How does a nanobody grip a surface where greasy side chains sit among hydrogen-bonding groups and charges? Covering the hydrophobic parts can pay well, but any polar group stripped of water along the way needs a new partner. That is the problem posed by this site on a Bet v I/Major latex protein domain-containing protein from rosids.

The target sequence: MGVVTNQTEFPSAIPPAKLFKVFLLDAHKTIPKIVPQAIKSIEIIEGDGGSGSIKKTTFAEGKDIKYIKHKVDFVDKDNFIYNYTAIEADPWLEGLEKVSYETQIVPSPDGGSISKCTTKYYPKGDSKIDVDKSRRAN

The starting nanobody: QLQLVESGGGLVQAGGSMRLSCAASGTALIGWMGWHRQAPGKQRELVAKINPGTPDYDDSVKGRFTISRDNTKNTVYLQMNSLKVEDTAVYYCAALINIINLYLDYWGQGTQVTVSS

A model of the two together, with the target as the first chain:
Amino acid sequence: MGVVTNQTEFPSAIPPAKLFKVFLLDAHKTIPKIVPQAIKSIEIIEGDGGSGSIKKTTFAEGKDIKYIKHKVDFVDKDNFIYNYTAIEADPWLEGLEKVSYETQIVPSPDGGSISKCTTKYYPKGDSKIDVDKSRRAN
Amino acid sequence: QLQLVESGGGLVQAGGSMRLSCAASGTALIGWMGWHRQAPGKQRELVAKINPGTPDYDDSVKGRFTISRDNTKNTVYLQMNSLKVEDTAVYYCAALINIINLYLDYWGQGTQVTVSS
């Protein structure tokens, strides 16, 4: 079973630079305030938040997953690129060896943004991957 | 806190039209938005959703309902034309929000649409 790729786009009224800073660079400060019912905390546990850093997301009580640690693979502040890989979770992601995420924010014609998101799921052996289940925080 | 605020429901005669609105407040990052409905005695079903690409519709409403999005306001609309009695339902706004590739489902309170013969 080879790599399963999912590509999606998400519109926003927020201009690209602000969206990138607020929701990606400063996620540890902002996201728990925006969605406390889903995400309890995000912590930078190694590095300064840039490339090579490790961030730990702790989910709210009652979620199926307690936490995920991501390594920040690449940050390009000029082109609004932010790529990262899941490296640890409790419980680990069923049937997966690796999951990597690639995000680029581009301007939209109306002054907002489009977030282009690519997720690559790397199955263990012949495991079958349910993309919808694997990406939901419910 | 993200909130979905629905408006526009009510009573309408068969063959008539109605426009529903759903505004997302409390956050500026909005993913996919759409409408579901729940008729009496039935399970909730997807009616329409919109993303940066082509809108997607349930077969029962194609050609009669149009979903649209105001990209500057994080608001979606459902224009419902040629309404039928079977369109009677509670209509729910829903959003699928992507935060750092974590997808979250949010639901509005629902608005009643009643189509009389």
């Amino acid at each position: 079973m080879g790599v399963v790729t999912n590509q999606t786009e998400f519109p926003s009224a927020i201009p690209p630079a602000k969206l990138f800073k607020v929701f990606l660079l400063d996620a540890h400060k902002t996201i728990p305030k925006i969605v406390p019912q889903a995400i309890k905390s995000i912590e930078i546990i190694e590095g300064d938040g840039g490339s090579g850093s490790i961030k730990k997301t702790t989910f709210a009580e009652g979620k199926d997953i307690k936490y995920i640690k991501h390594k920040v693979d690449f940050v390009d502040k000029d082109n609004f690129i932010y790529n990262y890989t899941a490296i640890e979770a409790d419980p680990w992601l069923e049937g997966l060896e690796k999951v990597s995420y690639e995000t680029q924010i581009v301007p939209s014609p109306d002054g907002g943004s489009i977030s282009k998101c690519t997720t690559k799921y790397y199955p263990k052996g012949d495991s079958k991957i349910d993309v919808d289940k694997s990406r939901r925080a419910n | 806190q993200l909130q979905l605020v629905e408006s526009g429901g009510g009573l309408v005669q068969a063959g008539g039209s109605m426009r529903l609105s759903c505004a997302a407040s409390g956050t500026a990052l909005i993913g996919w938005m759409g409408w579901h409905r729940q008729a009496p005695g039935k399970q909730r079903e997807l009616v329409a959703k919109i993303n940066p690409g082509t809108p997607d519709y349930d077969d029962s409403v194609k050609g009669r309902f149009t979903i649209s999005r105001d990209n500057t306001k994080n608001t979606v609309y459902l224009q419902m034309n040629s309404l039928k009695v079977e369109d009677t339902a509670v209509y729910y706004c829903a959003a699928l929000i992507n935060i750092i590739n974590l997808y979250l489902d949010y639901w509005g309170q629902g608005t009643q649409v009643t189509v009389s013969s």

Every structure here, and every verdict on whether binding improves, weakens or holds, is computed rather than measured. Each round makes replacements in the current lead, the best design so far.

What happens with L29→G in CDR1 and P52→V in CDR2? Predicted binding is about the same, and the start remains the current lead. Glycine gives up leucine's contacts with target helix residues L19 and F23, while valine keeps target P11 but loses E9. Neighbors may compensate: binder A28 now meets target F23, and binder N51 hydrogen-bonds to the target's E9 backbone.

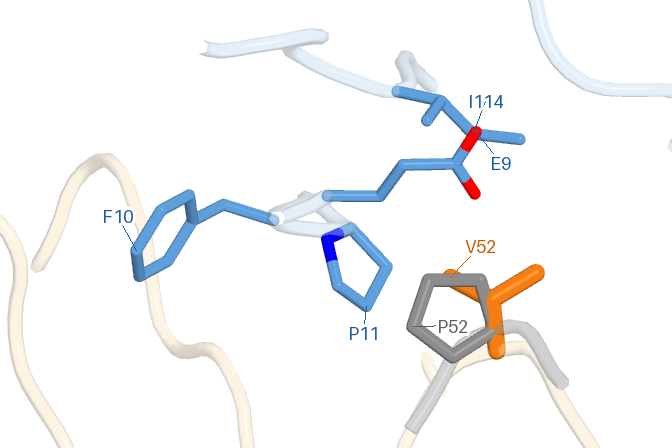
P52→V beside target E9, F10, P11 and I114, with the old side chain gray, the new one orange and target residues blue. Here and below, any dashes link polar atoms that lie close in one sampled model; the text goes by what most predictions agree on, which may be fewer bonds.

How do two aromatic replacements in CDR3, I100→F and L104→F, fare? They leave predicted binding essentially unchanged and are dropped. F100 keeps a backbone hydrogen bond to target Y84 and adds packing against L24, A27, I42 and Y84. F104 trades target V35 for I39. The extra hydrophobic contact brings no evident gain.

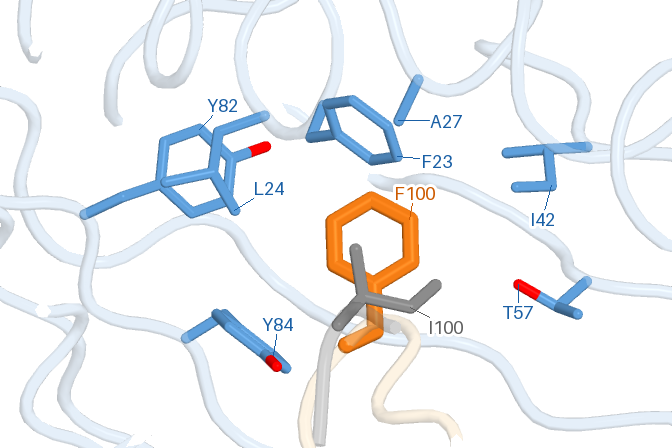
I100→F among target L24, A27, I42 and Y84.

What if L104→F is paired with I99→T? This design is predicted to bind better and becomes the current lead. The smaller, more polar threonine still touches target I31 and V35, and F104 lies against target A38, I39 and A137. Binder N101 loses a hydrogen bond to target Y84. F104 also appeared in the previous tie, which hints that threonine matters, but the contacts offer no clear reason.

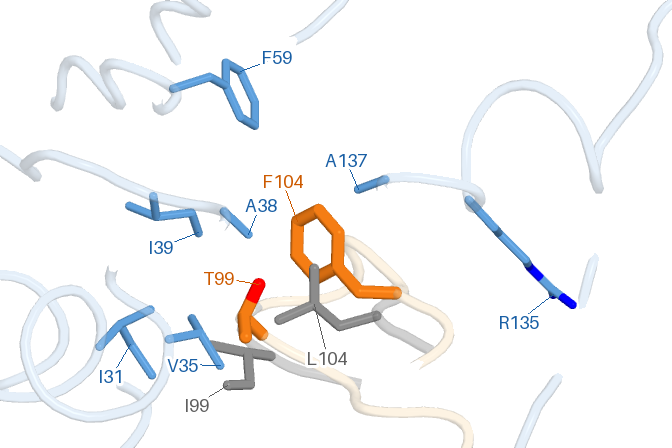
I99→T and L104→F near target I31, V35, A38, I39 and A137.

Do I100→L and L102→Y change the picture? Binding is predicted to stay level, so neither is kept. L100 reaches target L24, A27 and Y84, while Y102 retains target F59 and adds I68 and R136. Between them, binder N101 exchanges target Y101 and C117 for T57 and H70.

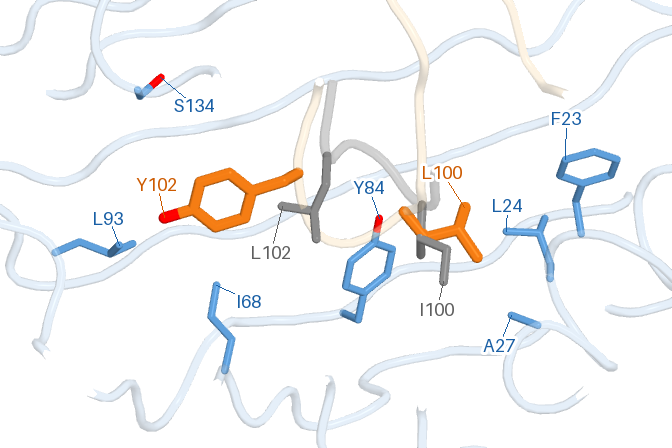
I100→L and L102→Y with target L24, A27, I68 and Y84.

What about G31→D in CDR1 with I97→L in CDR3? The variant is predicted to bind far worse. The original residues only graze target F10 and V35, respectively, and the new complex cannot be modelled reliably. A charge near a phenyl ring, or the loss of glycine's flexibility, could be costly, but the leucine may also contribute.

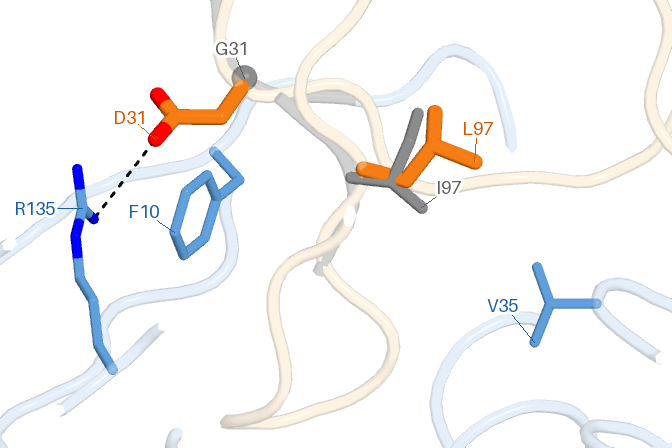
G31→D and I97→L near target F10, V35 and R135.

How does the design respond to I100→L with Y103→L? It is predicted to bind about as well, and the current lead stands. Position 100 keeps its backbone bond to target Y84. L103 covers target F10 and R135 as tyrosine does, and its backbone pairs with those of R135 and A137. An aliphatic side chain thus seems an adequate substitute for the ring.

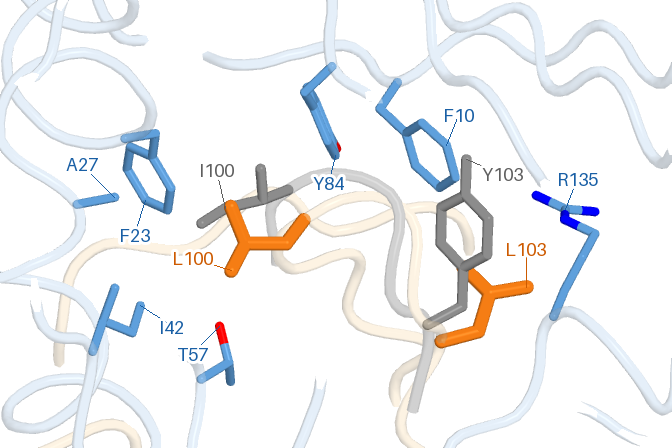
Y103→L and I100→L alongside target F10, Y84 and R135.

And I100→L together with A28→S? Predicted binding gets worse, with no dependable structure to explain it. Binder A28 lightly touches target F23 and I34, a hydrophobic setting that may disfavor a hydroxyl. Since L100 is tolerated in two other pairings, serine is the likelier cause.

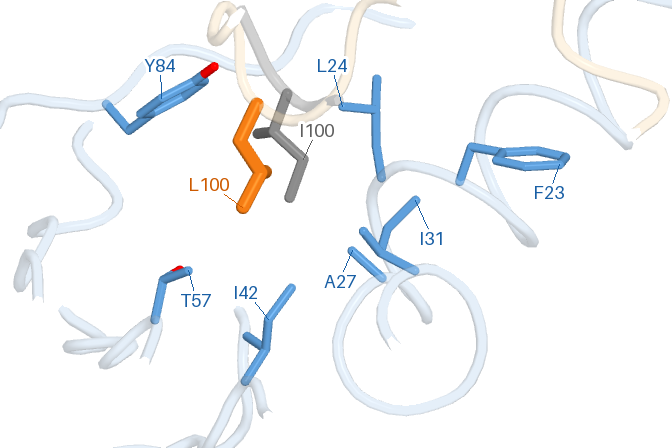
I100→L amid target F23, L24, A27 and Y84.

What comes of shortening two CDR3 side chains, L96→V and N101→S? The prediction is a tie, and both are set aside. Position 96 stays at the fringe of target F10. Serine leaves asparagine's partners, target Y101 and C117, to hydrogen-bond with T57 and rest against F59, suggesting that this position has more than one workable setting.

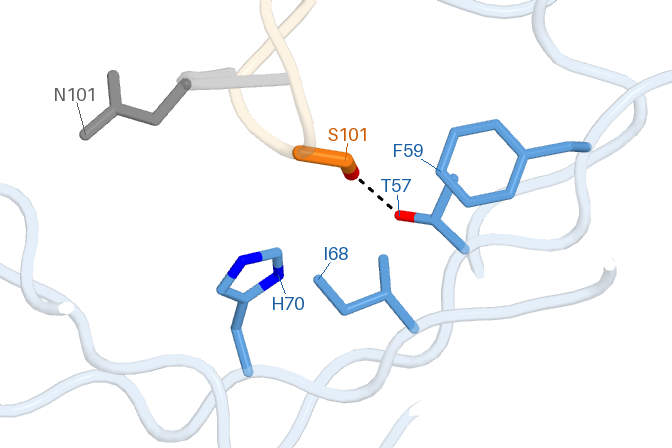
N101→S by target T57, F59 and H70, with the old binder laid onto the new pose.

Where do T27→F and Y103→N take the design? It is predicted to bind worse. F27 loses threonine's contact with target F23 and only brushes I34. N103 keeps target F10 but lets go of R135, perhaps because a short amide offers less packing surface than tyrosine or leucine. Either loss could matter.

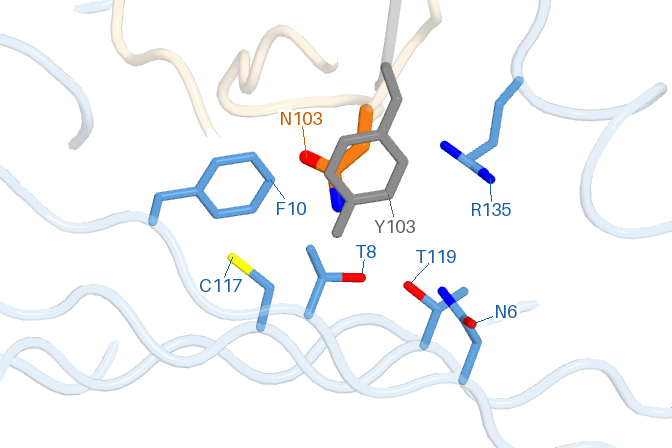
Y103→N facing target T8, F10 and R135.

What is the effect of L29→G combined with N98→L? Binding is predicted to worsen. Glycine removes packing against target F10, L19 and F23, while L98 stays on F10. The whole binder shifts, bringing its K49 close to target R135, another positive charge. G29 is tolerated in the first round, so its missing side chain may not be the whole explanation.

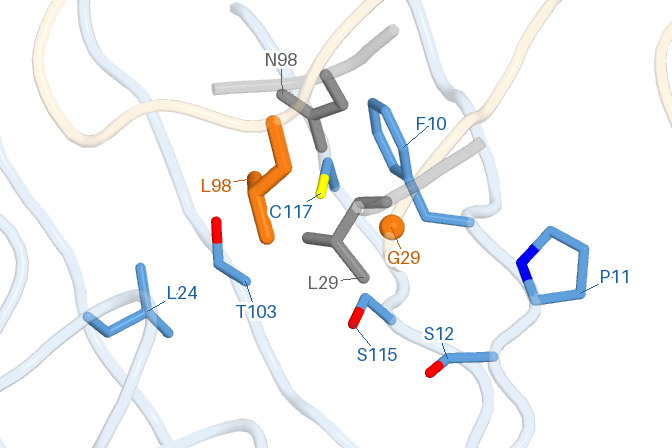
L29→G and N98→L around target F10, P11 and S12.

How about N101→S with F104→D? The pair is predicted to bind better, giving a new current lead. S101 again hydrogen-bonds to target T57 and touches F59. Aspartate gives up the ring's contacts with target A38, I39 and A137 and forms a salt bridge to K63. Given serine's earlier tie, that charge pair is a plausible source of the gain, though it is never tested alone.

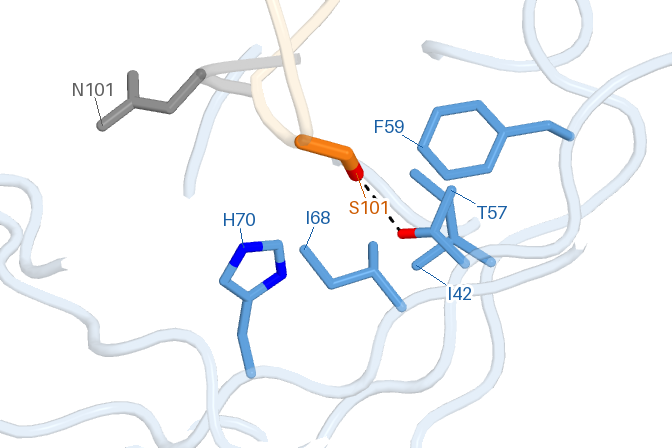
N101→S near target T57, F59 and I68, with the old binder overlaid on the new pose.

What if two starting residues return, through T99→I and S101→N? This variant is predicted to bind worse. Isoleucine touches target V35 and I39, just as threonine does. Asparagine leaves target T57 and F59, hydrogen-bonds to target Y84 and T103, and lies against target Y101 and C117. Binder I100 also loses target L24. New hydrogen bonds evidently guarantee little.

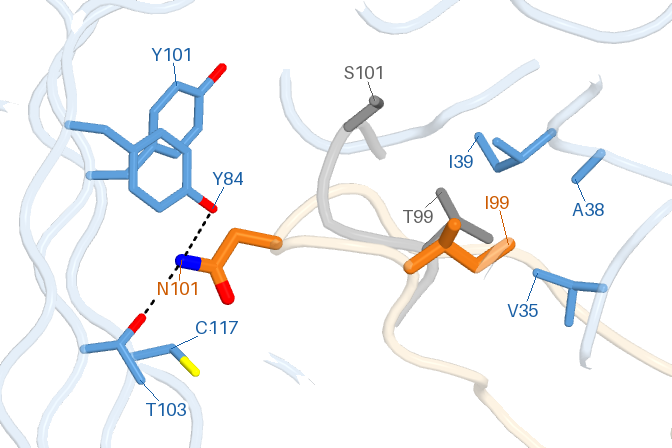
T99→I and S101→N with target V35, I39, Y84 and T103, the old binder superposed on the new pose.

Does S101→N behave differently alongside P52→V? Here the design is predicted to bind better, and it takes over as the current lead. Asparagine now hydrogen-bonds to target T57 and H70. Where proline touches only target P11, valine spans E9, P11 and I114, and binder framework residues R69 and T72 meet target P11 and A13. Neither replacement improves its earlier pairing, so the benefit seems to depend on context.

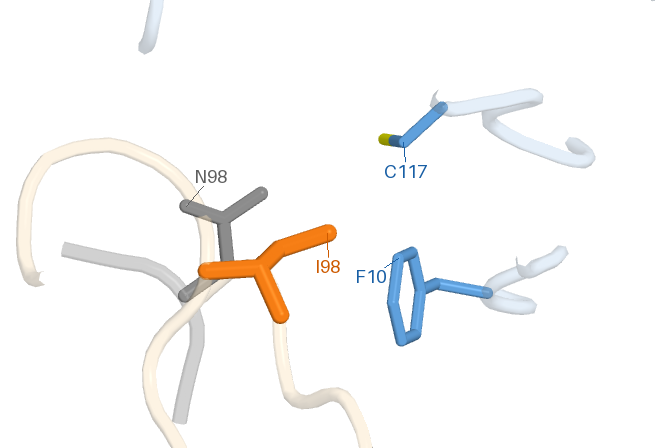
S101→N among target T57, F59, H70 and Y84.

What do two charged replacements, N98→D and Y103→R, do? Together they are predicted to bind worse. Both still contact target F10. Arginine loses target T8 but gains C117, a hydrogen bond to T119 and backbone pairing with R136. The cost of removing water from charges beside F10 may outweigh those additions.

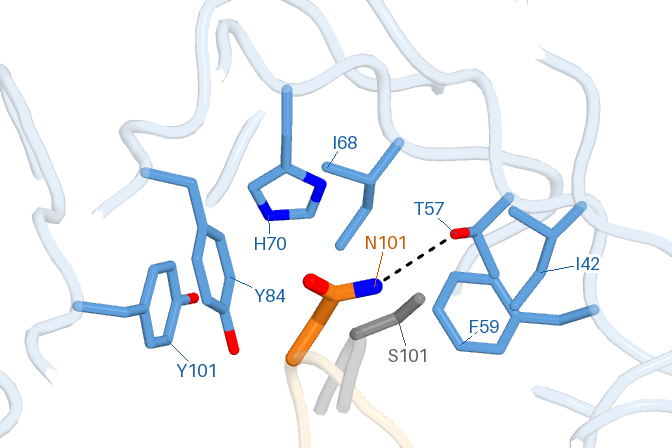
N98→D and Y103→R beside target T8, F10, C117 and T119.

How does Y103→R fare with T99→N instead? Predicted binding is again worse. Arginine abandons target T8 and F10 for N138, and N99 holds target V35 but loses I39. Both positions give up hydrophobic contact, so the cause cannot be assigned to one.

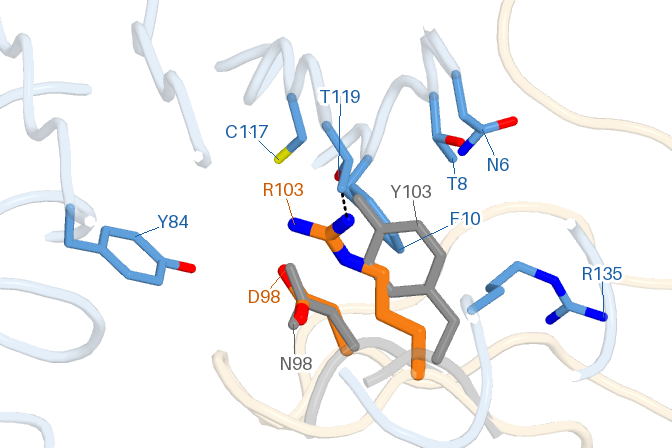
Y103→R and T99→N near target V35, A38, R135 and N138.

What follows from N51→T and N98→G? The result is predicted to bind worse, leaving the current lead in place. T51 rests on target P11 but lacks asparagine's hydrogen bond to the E9 backbone. G98 scarcely reaches target F10 and may also loosen CDR3. Both changes remove a hold on the same target strand.

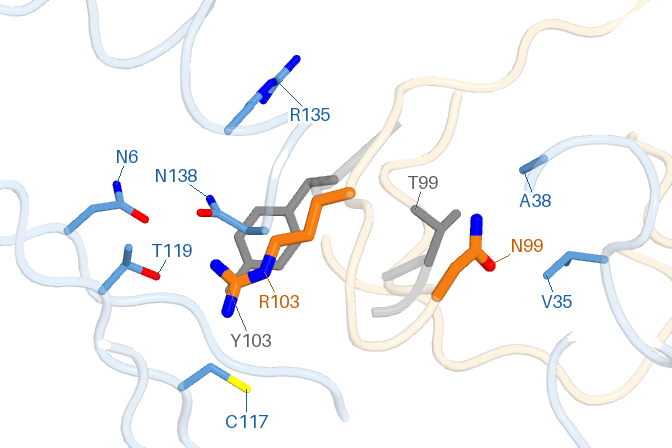

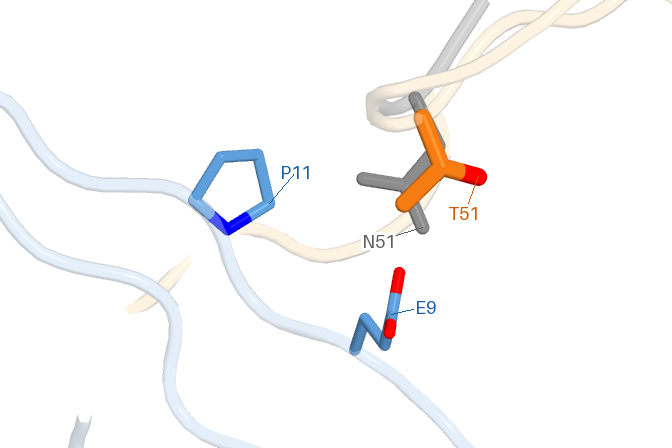

N51→T next to target E9 and P11.

The best design overall carries P52→V, I99→T and L104→D, with position 101 back at asparagine. It is predicted to bind far better than the start, with moderate confidence in the modelled interface.

Its sequence: QLQLVESGGGLVQAGGSMRLSCAASGTALIGWMGWHRQAPGKQRELVAKINVGTPDYDDSVKGRFTISRDNTKNTVYLQMNSLKVEDTAVYYCAALINTINLYDDYWGQGTQVTVSS

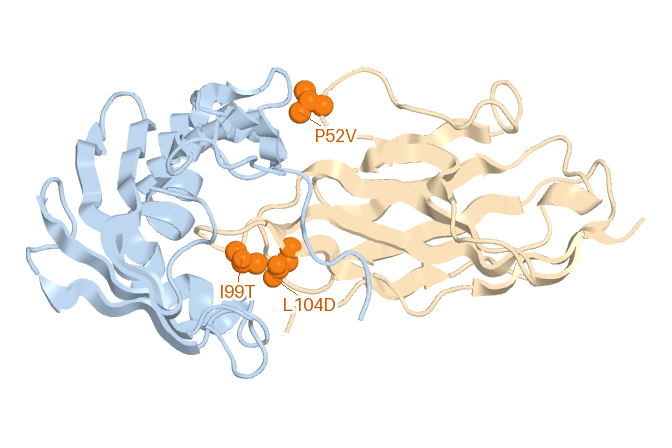
The final complex, with the target pale blue, the binder pale orange and side chains that differ from the start as orange spheres.

So what does this target want? The predictions favor uncharged cover for target F10, supplied by binder L29, N98 and Y103, with leucine also tolerated at 103. Along that strand, they favor binder N51 bonding to the target's E9 backbone and, in the final context, a compact hydrophobic V52 against target P11 and I114.

Elsewhere in CDR3, the favored combination is threonine at 99 against target V35 and I39, serine or asparagine at 101 bonding to target T57, and a hydrophobic residue at 102 on target F59. Binder D104 and D105 answer the positive charges of target K63 and R136. Position 100 accepts several hydrophobic side chains, with no apparent reward for bulk.

Because the replacements come in pairs, the cautions are tentative. The predictions lean against arginine or asparagine at binder position 103, replacing N98, and adding polarity or charge at 28 and 31, where CDR1 skims the target's hydrophobic surface.